# A nanobody interface with an SRPBCC family protein

The starting design was a 113-residue nanobody (VHH) that sat against helices and neighbouring loops of its target, an SRPBCC family protein from Actinomycetota. All structures were predicted, and all changes in binding were computed from them rather than measured.

Target sequence: MADVRVSKHYELPAQKMWDRIGDPSKLSEWHPAIEKTEMLDDGKRRINTVVGGALVSETILEQADRHHTFRIDDSPLPVGNLVATIRVRDEGEDACSVEWEATFEPVGVPAHEAVDLNRGFFQAGLDAL

Starting design: DVQLQASGGGSVQAGGSLRLSCVASQNPPLMPAIGWYRQVPGSQRERVALILFGIIEYAGSVEGRFTISRDNAKNSIYLQMNNLKPEDSAVYYCRAYNYGLYWGQGTQVTVSS

Folding the sequences together gives this model.
Amino acid sequence: MADVRVSKHYELPAQKMWDRIGDPSKLSEWHPAIEKTEMLDDGKRRINTVVGGALVSETILEQADRHHTFRIDDSPLPVGNLVATIRVRDEGEDACSVEWEATFEPVGVPAHEAVDLNRGFFQAGLDAL
Amino acid sequence: DVQLQASGGGSVQAGGSLRLSCVASQNPPLMPAIGWYRQVPGSQRERVALILFGIIEYAGSVEGRFTISRDNAKNSIYLQMNNLKPEDSAVYYCRAYNYGLYWGQGTQVTVSS
């Protein structure tokens, strides 16, 4: 069992940030590694096409005010049982932070390598917001 | 049995440049995550550069000096190393993070002051 967490502070209201990232179908609109996002099963599943053409399939486990949680069902990365939560935290009238965290089992690689891959994916997304 | 072959190493004076290449030995795989690593004898391998779904990351010690790139048509990954320093001397390896991962033979880079 390994885990990863990244966070970043932003100078805009939490609700404005949640409007940008809270809709699961909009991942490709803001994450630089995602070329296309498709929603399936009446919005309960998500298929992302990453840069390079590989597919990542996900199931929504929880969708709440200012956070949601996905399980990765199929991924080209060396991880299993990956569950990730992205959350927007209110930090005042014109400020917020976004936290993206996951737990997973490394598959076929040392744990620190799998952690570094997932940290890079999360950090790149937060840096593009 | 797929192997990644790193090449392009050599000796260069400090401040010089080298370009490393990494080519798959068989059918070109879609490799969502691939990187360059280096190792000095007696030390652990360290990651130098990574392409993760088109996102590029560098170790702090090489940022601004090294550039990783991919040519999918040639099934090749490159590491352009500029402004080389003696501490960059190492054996350089490429590694992919998908099914069938392995370390190929490395290529020696030696930077003299």

Numbering runs sequentially along each chain and follows no antibody scheme. The binder's CDR2 supplied a hydrophobic core: L50 lay on target L117, L52 on target L117, G120 and F121, and I55 on target A33 and A124, while F53 sat among target A33, V50, P76, L77 and F121. In CDR1, P32 rested on target P76. In CDR3, R95 formed a salt bridge with target E113, and Y97 hydrogen-bonded to that glutamate while touching target P78 and L117.

## The CDR2 core and CDR3

Step 1 combined F53I, in the hydrophobic core, with L101D, at a CDR3 leucine that grazed target V109. The predicted affinity roughly equalled that of the starting design, which remained the current lead. I53 kept target A33, V50 and F121 but no longer reached P76 or L77, and D101 settled against target V109. Binder P32 gained target L77, and binder Y97 gained target P76 and L77 while losing L117 and its hydrogen bond to E113. These gains and losses may have cancelled.

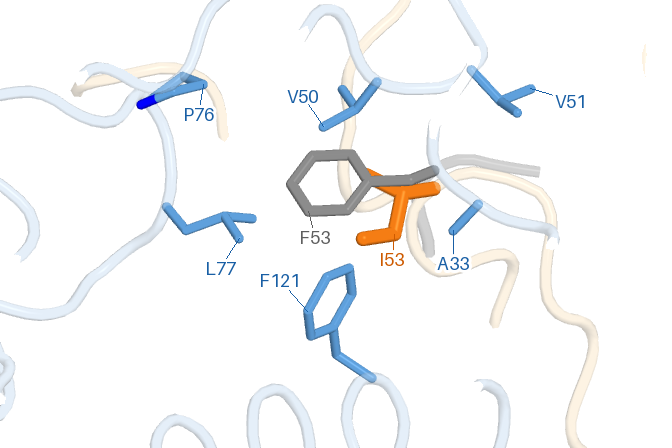
F53I beside target A33, V50, L77 and F121, with the old side chain in gray, the new one in orange and target residues in blue. Each close-up shows one of several predicted models, with close polar atoms joined by dashes; the description keeps to bonds found in a majority of the models.

Step 2 introduced N98A and Y99F, at CDR3 residues that brushed target P76 and S75, respectively. The variant was predicted to bind less strongly and was set aside. It could not be placed reliably on the target, so contacts offered no explanation. Both substitutions removed polar groups that might have helped organize the loop.

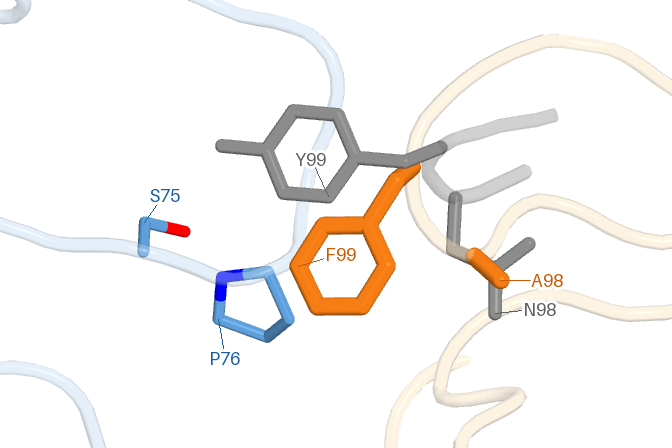
N98A and Y99F, laid onto the earlier design's pose, near target S75 and P76.

Step 3 paired L50E with R95I, replacing the leucine on target L117 and the arginine that bridged to target E113. In silico, the pair raised predicted affinity by a large margin, and the variant became the current lead. E50 only skimmed target L117, and I95 had no stable partner. The framework engaged instead: Y37 met target E113, Q44 met target H112, and R45 made a backbone hydrogen bond with that histidine. This wider footprint plausibly outweighed the lost salt bridge, although neither substitution was tested alone.

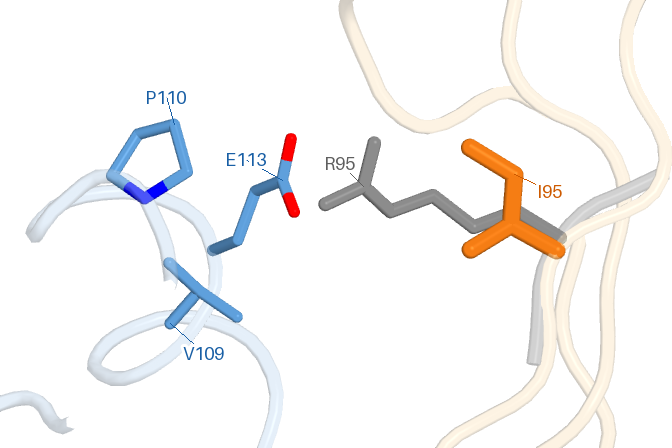
R95I near target V109, P110 and E113.

## Contacts around the target's D74–P78 loop

Step 4 made P32V and Y99R. Binder P32 rested on target P76, while Y99 now hydrogen-bonded to target D74, lay against S75 and P76, and shared a backbone hydrogen bond with P76. The computed affinity trailed far behind that of the current lead. V32 still touched target P76, and R99 kept the backbone bond while forming a salt bridge with target D74. Elsewhere, binder L30 gained target G53 and A54, binder L52 exchanged target L77 for G120, and binder E57 left G120. Losing the rigid proline may have shifted the loops, but its effect was not isolated.

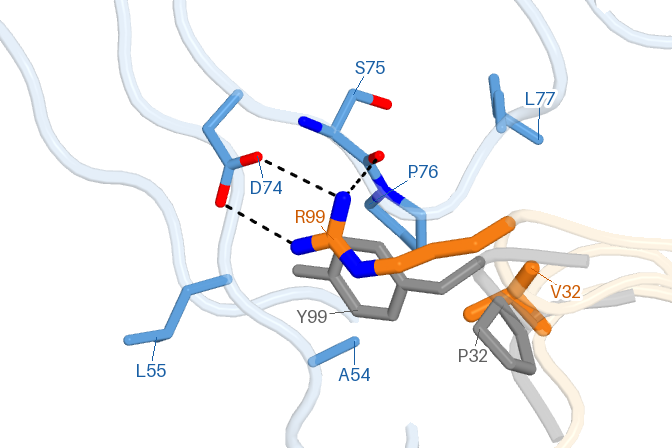
P32V and Y99R beside target D74, S75, P76 and L77.

Step 5 combined L30R, L52W and F53W. Binder L30 grazed target G52, while binder L52 and F53 together covered target A33, V50, L77, L117 and F121. The variant was expected to bind far less strongly and was discarded. No dependable binding arrangement emerged; two adjacent tryptophans may have been too bulky for this patch.

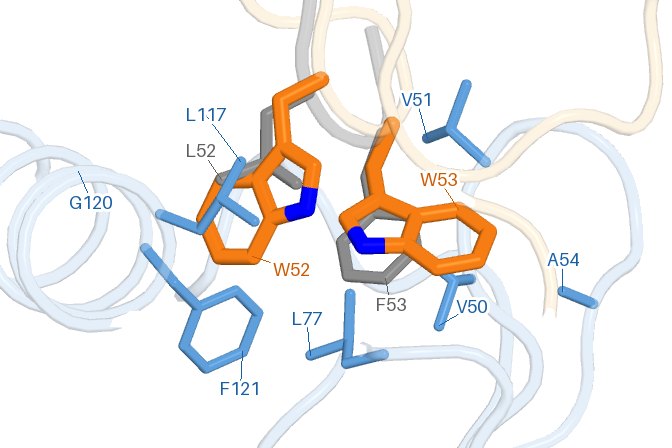
L52W and F53W among target V50, L77, L117 and F121.

Step 6 replaced two CDR3 tyrosines through Y97S and Y99P. Y97 touched target P78, V109 and L117 and hydrogen-bonded to E113, and Y99 held target D74 through P76. In the model, the substitutions lowered affinity sharply, and the binder's position became uncertain. Serine offers little nonpolar surface, and proline restricts the backbone and lacks an amide hydrogen, so either could have loosened CDR3.

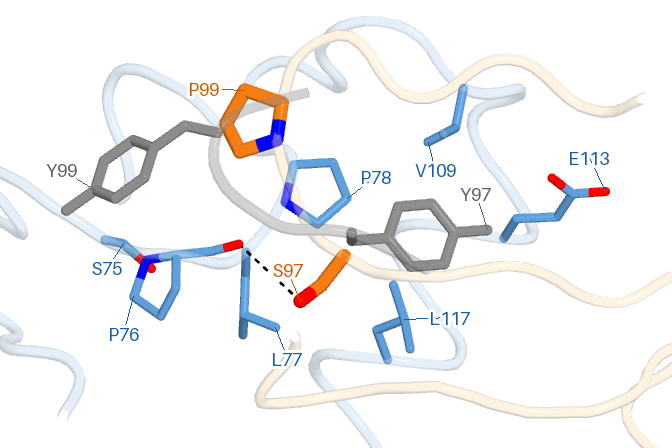
Y97S and Y99P near target S75, P76, P78 and E113.

Step 7 brought together F53I, E57K and Y97L. Binder F53 filled the hydrophobic patch, E57 lay on target G120, and Y97 spanned target P78 and E113. The modelled affinity fell far short of the current lead's, and no trustworthy pose was found. F53I had been tolerated in step 1, which cast suspicion on the charge reversal or the leucine, although the background had since changed.

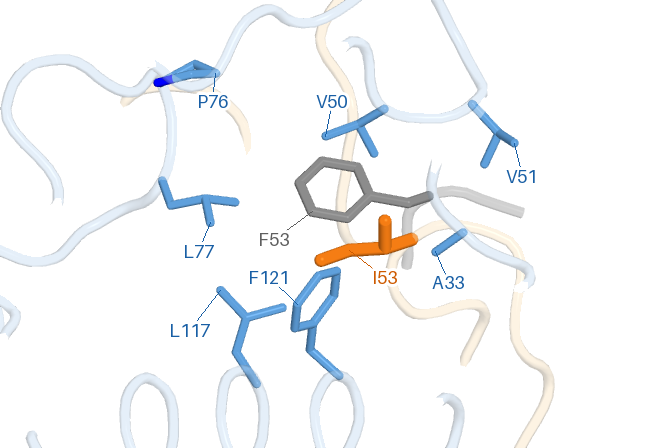
F53I among target A33, V50, L77, L117 and F121.

## CDR1 and the neighbouring loops

Step 8 introduced P29S and N98Y. Binder P29 had no consistent target contact, and N98 only brushed target P76. The variant was predicted to bind much less strongly. S29 and Y98 made only glancing contacts, with target G52 and P76. Although binder L101 gained target V109, binder L52 slid from target L77 and F121 to G120, which binder E57 no longer touched. These peripheral positions may therefore have influenced how the core was seated.

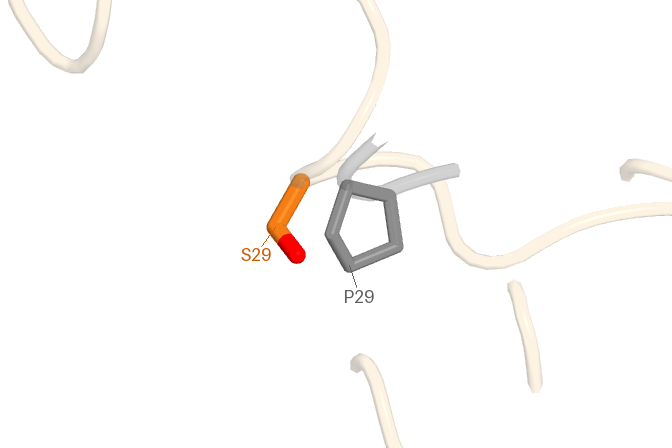
P29S, with no target residue close enough to be drawn.

Step 9 combined P32L, E50Q and F53L, altering the proline on target P76, the glutamate at the edge of target L117 and the core phenylalanine. In silico, the set greatly reduced expected affinity. The complex was too uncertain to interpret, but a looser CDR1 and the loss of the aromatic ring were both possible causes.

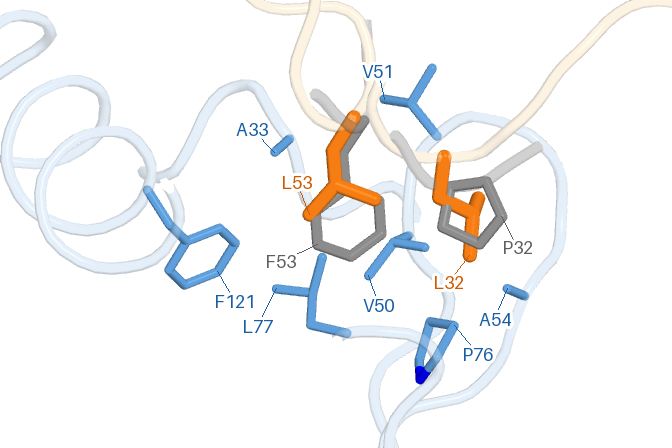
P32L and F53L near target A33, V50, P76, L77 and F121.

Step 10 made G54D, I55V and Y99F. Binder G54 grazed target V51, I55 contacted target P32, A33 and A124, and Y99 hydrogen-bonded to target D74. The predicted affinity lay well below that of the current lead, a large loss. D54 pressed against target V51, but V55 retained only target A124, and binder L52 again traded target L77 for G120. F99 kept its packing and backbone bond but could not hydrogen-bond to target D74. Reduced hydrophobic coverage and the missing hydroxyl may both have contributed.

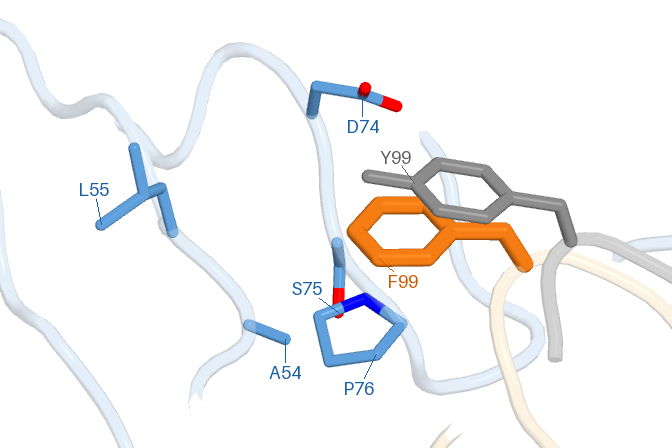
Y99F beside target D74, S75 and P76.

Step 11 paired F53I with Y99R, changing the ring that met target A33, V50, L77 and F121 and the tyrosine bonded to target D74. By the computation, this variant bound far less strongly, and it lacked a reliable pose. The shorter isoleucine might have underfilled the patch, but the two effects could not be separated.

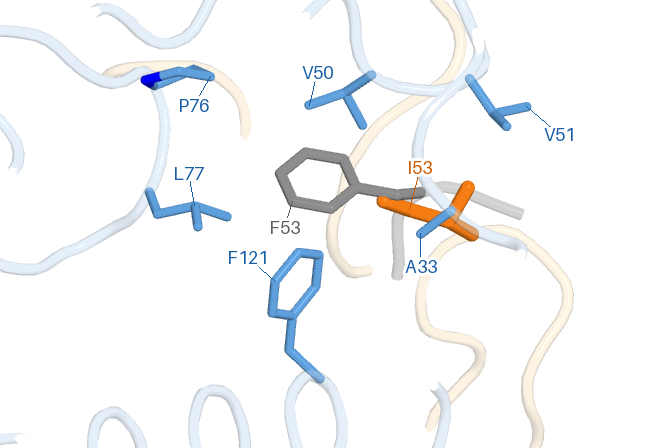
F53I beside target A33, V50, P76, L77 and F121.

Step 12 introduced L30P, L52M and Y97S. Binder L30 brushed target G52, L52 lay on target L77, L117 and F121, and Y97 contacted target P78, V109, E113 and L117. In silico, the substitutions cut predicted affinity steeply, leaving no credible structure to inspect. As in step 6, serine may have been too small and polar at position 97, though the other changes could also have mattered.

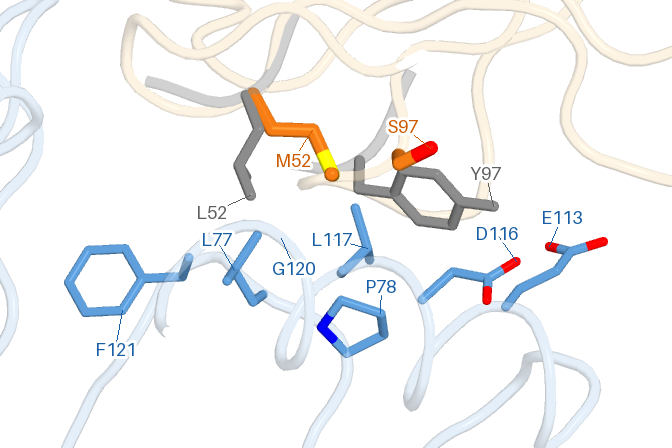
L52M and Y97S, laid onto the earlier design's pose, near target L77, P78, E113, L117 and F121.

## CDR3 and the rim of the core

Step 13 combined P29K, E57M and Y99R. Binder P29 had no steady partner, E57 lay on target G120, and Y99 held target D74 through P76. The computed affinity exceeded that of the current lead, and this variant replaced it. R99 formed a salt bridge with target D74 and hydrogen bonds to the backbone of S75 and P76. M57 stayed on target G120, K29 grazed target G52, and binder L101 gained target V109. Methionine plausibly suited the uncharged helix surface better than glutamate. R99 had made the same contacts in step 4, so its salt bridge did not guarantee a gain; here, binder P32 and the contact of L52 with target L77 were also preserved.

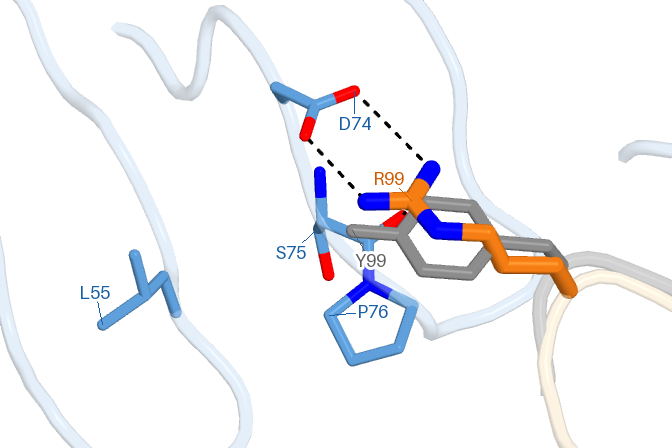
Y99R near target L55, D74, S75 and P76.

Step 14 made L30Y and Y97I. Binder L30 skimmed target G52, and Y97 now lay against target P76, L77, P78 and V109, without its earlier hydrogen bond. The variant was predicted to bind more strongly and became the current lead. Y30 still only skimmed target G52, and I97 kept just target P78, so the contacts did not explain the gain. The β-branched isoleucine may have steadied the base of CDR3.

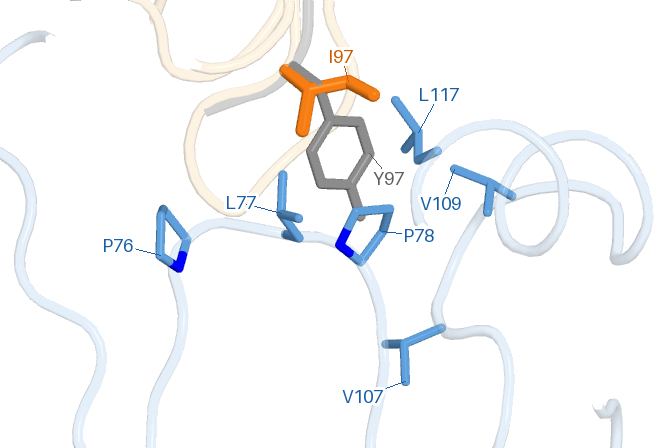
Y97I among target P76, L77, P78 and V109.

Step 15 introduced K29H, E50H and G54D, at residues lightly touching target G52, L117 and V51, respectively. In the model, these substitutions lowered affinity, and they were not kept. Binder H29 and Y30 settled on target G52, D54 met target V51, and H50 stayed marginal. Framework R47 gained a salt bridge with target D116, but binder F53 lost target P76. As in step 10, placing a carboxylate against a valine may have carried a desolvation cost.

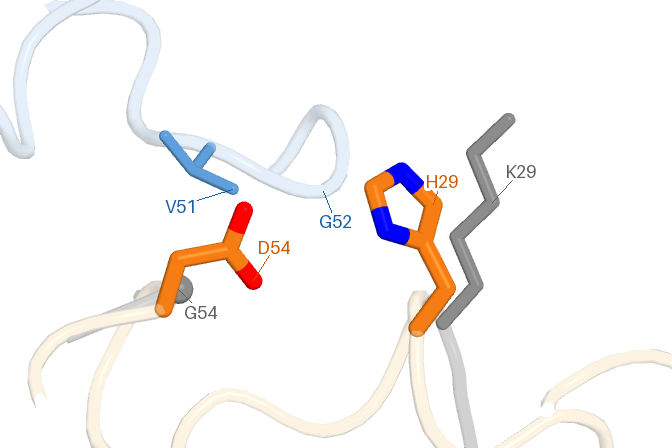
K29H and G54D beside target V51 and G52.

Step 16 combined F53V, I97F and R99H, replacing the core ring, the isoleucine on target P78 and the arginine paired with target D74. The predicted affinity was far below that of the current lead, and the binding geometry could not be established. Valine has less reach than phenylalanine, and a mostly neutral histidine would be unlikely to preserve the salt bridge.

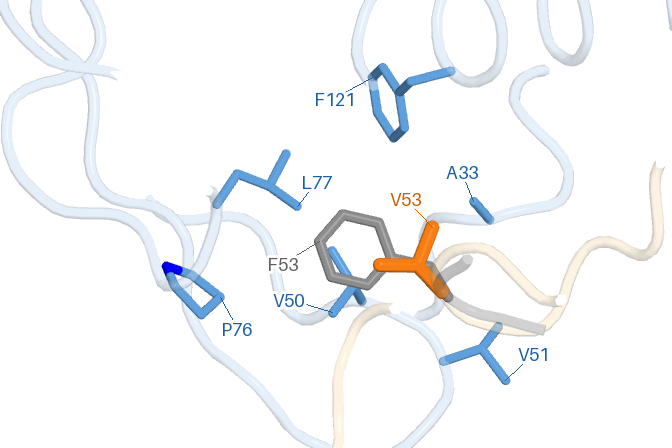
F53V among target A33, V50, P76, L77 and F121.

## The assembled interface

The best design came from step 14 and carried P29K, L30Y, L50E, E57M, R95I, Y97I and Y99R. Its interface was modelled with confidence, and its predicted affinity far exceeded that of the starting design.

Final design: DVQLQASGGGSVQAGGSLRLSCVASQNPKYMPAIGWYRQVPGSQRERVAEILFGIIMYAGSVEGRFTISRDNAKNSIYLQMNNLKPEDSAVYYCIAINRGLYWGQGTQVTVSS

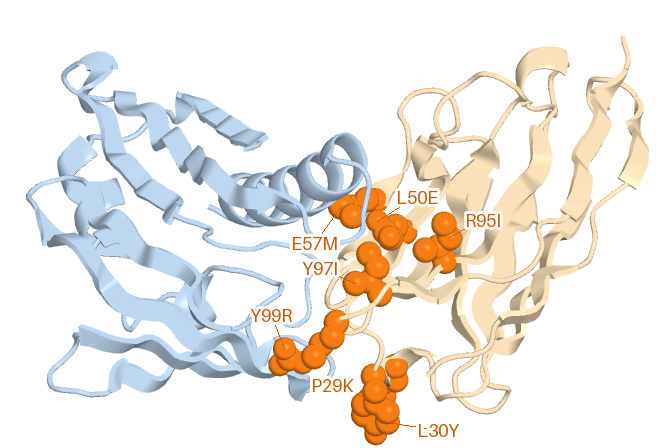
The whole final complex, with the target in pale blue, the binder in pale orange and side chains that differ from the start as orange spheres.

The predictions favored a hydrophobic CDR2, with leucine at 52, phenylalanine at 53 and isoleucine at 55 covering target A33, V50, L77, L117, F121 and A124. Beside this core, they favored proline at 32 against target P76 and methionine at 57 against target G120. In CDR3, the preferred arrangement placed a nonpolar residue at 97 on target P78 and a hydrogen-bond donor at 99, arginine or tyrosine, toward target D74, with a backbone bond to target P76. Framework Y37, Q44, R45 and R47 extended the interface over target H112, E113 and D116, a surface the framework began to engage when E50 and I95 arrived together.

The predictions disfavored variants with paired tryptophans in the core, aspartate at 54, serine at 97, or a replacement for the binder's P32, as well as those with phenylalanine, proline or histidine at 99. Smaller residues at 53 never accompanied a gain. Because every step changed several residues, these preferences remained inferences from combinations. Overall, the predictions favored keeping the hydrophobic core seated over adding contacts at its edge.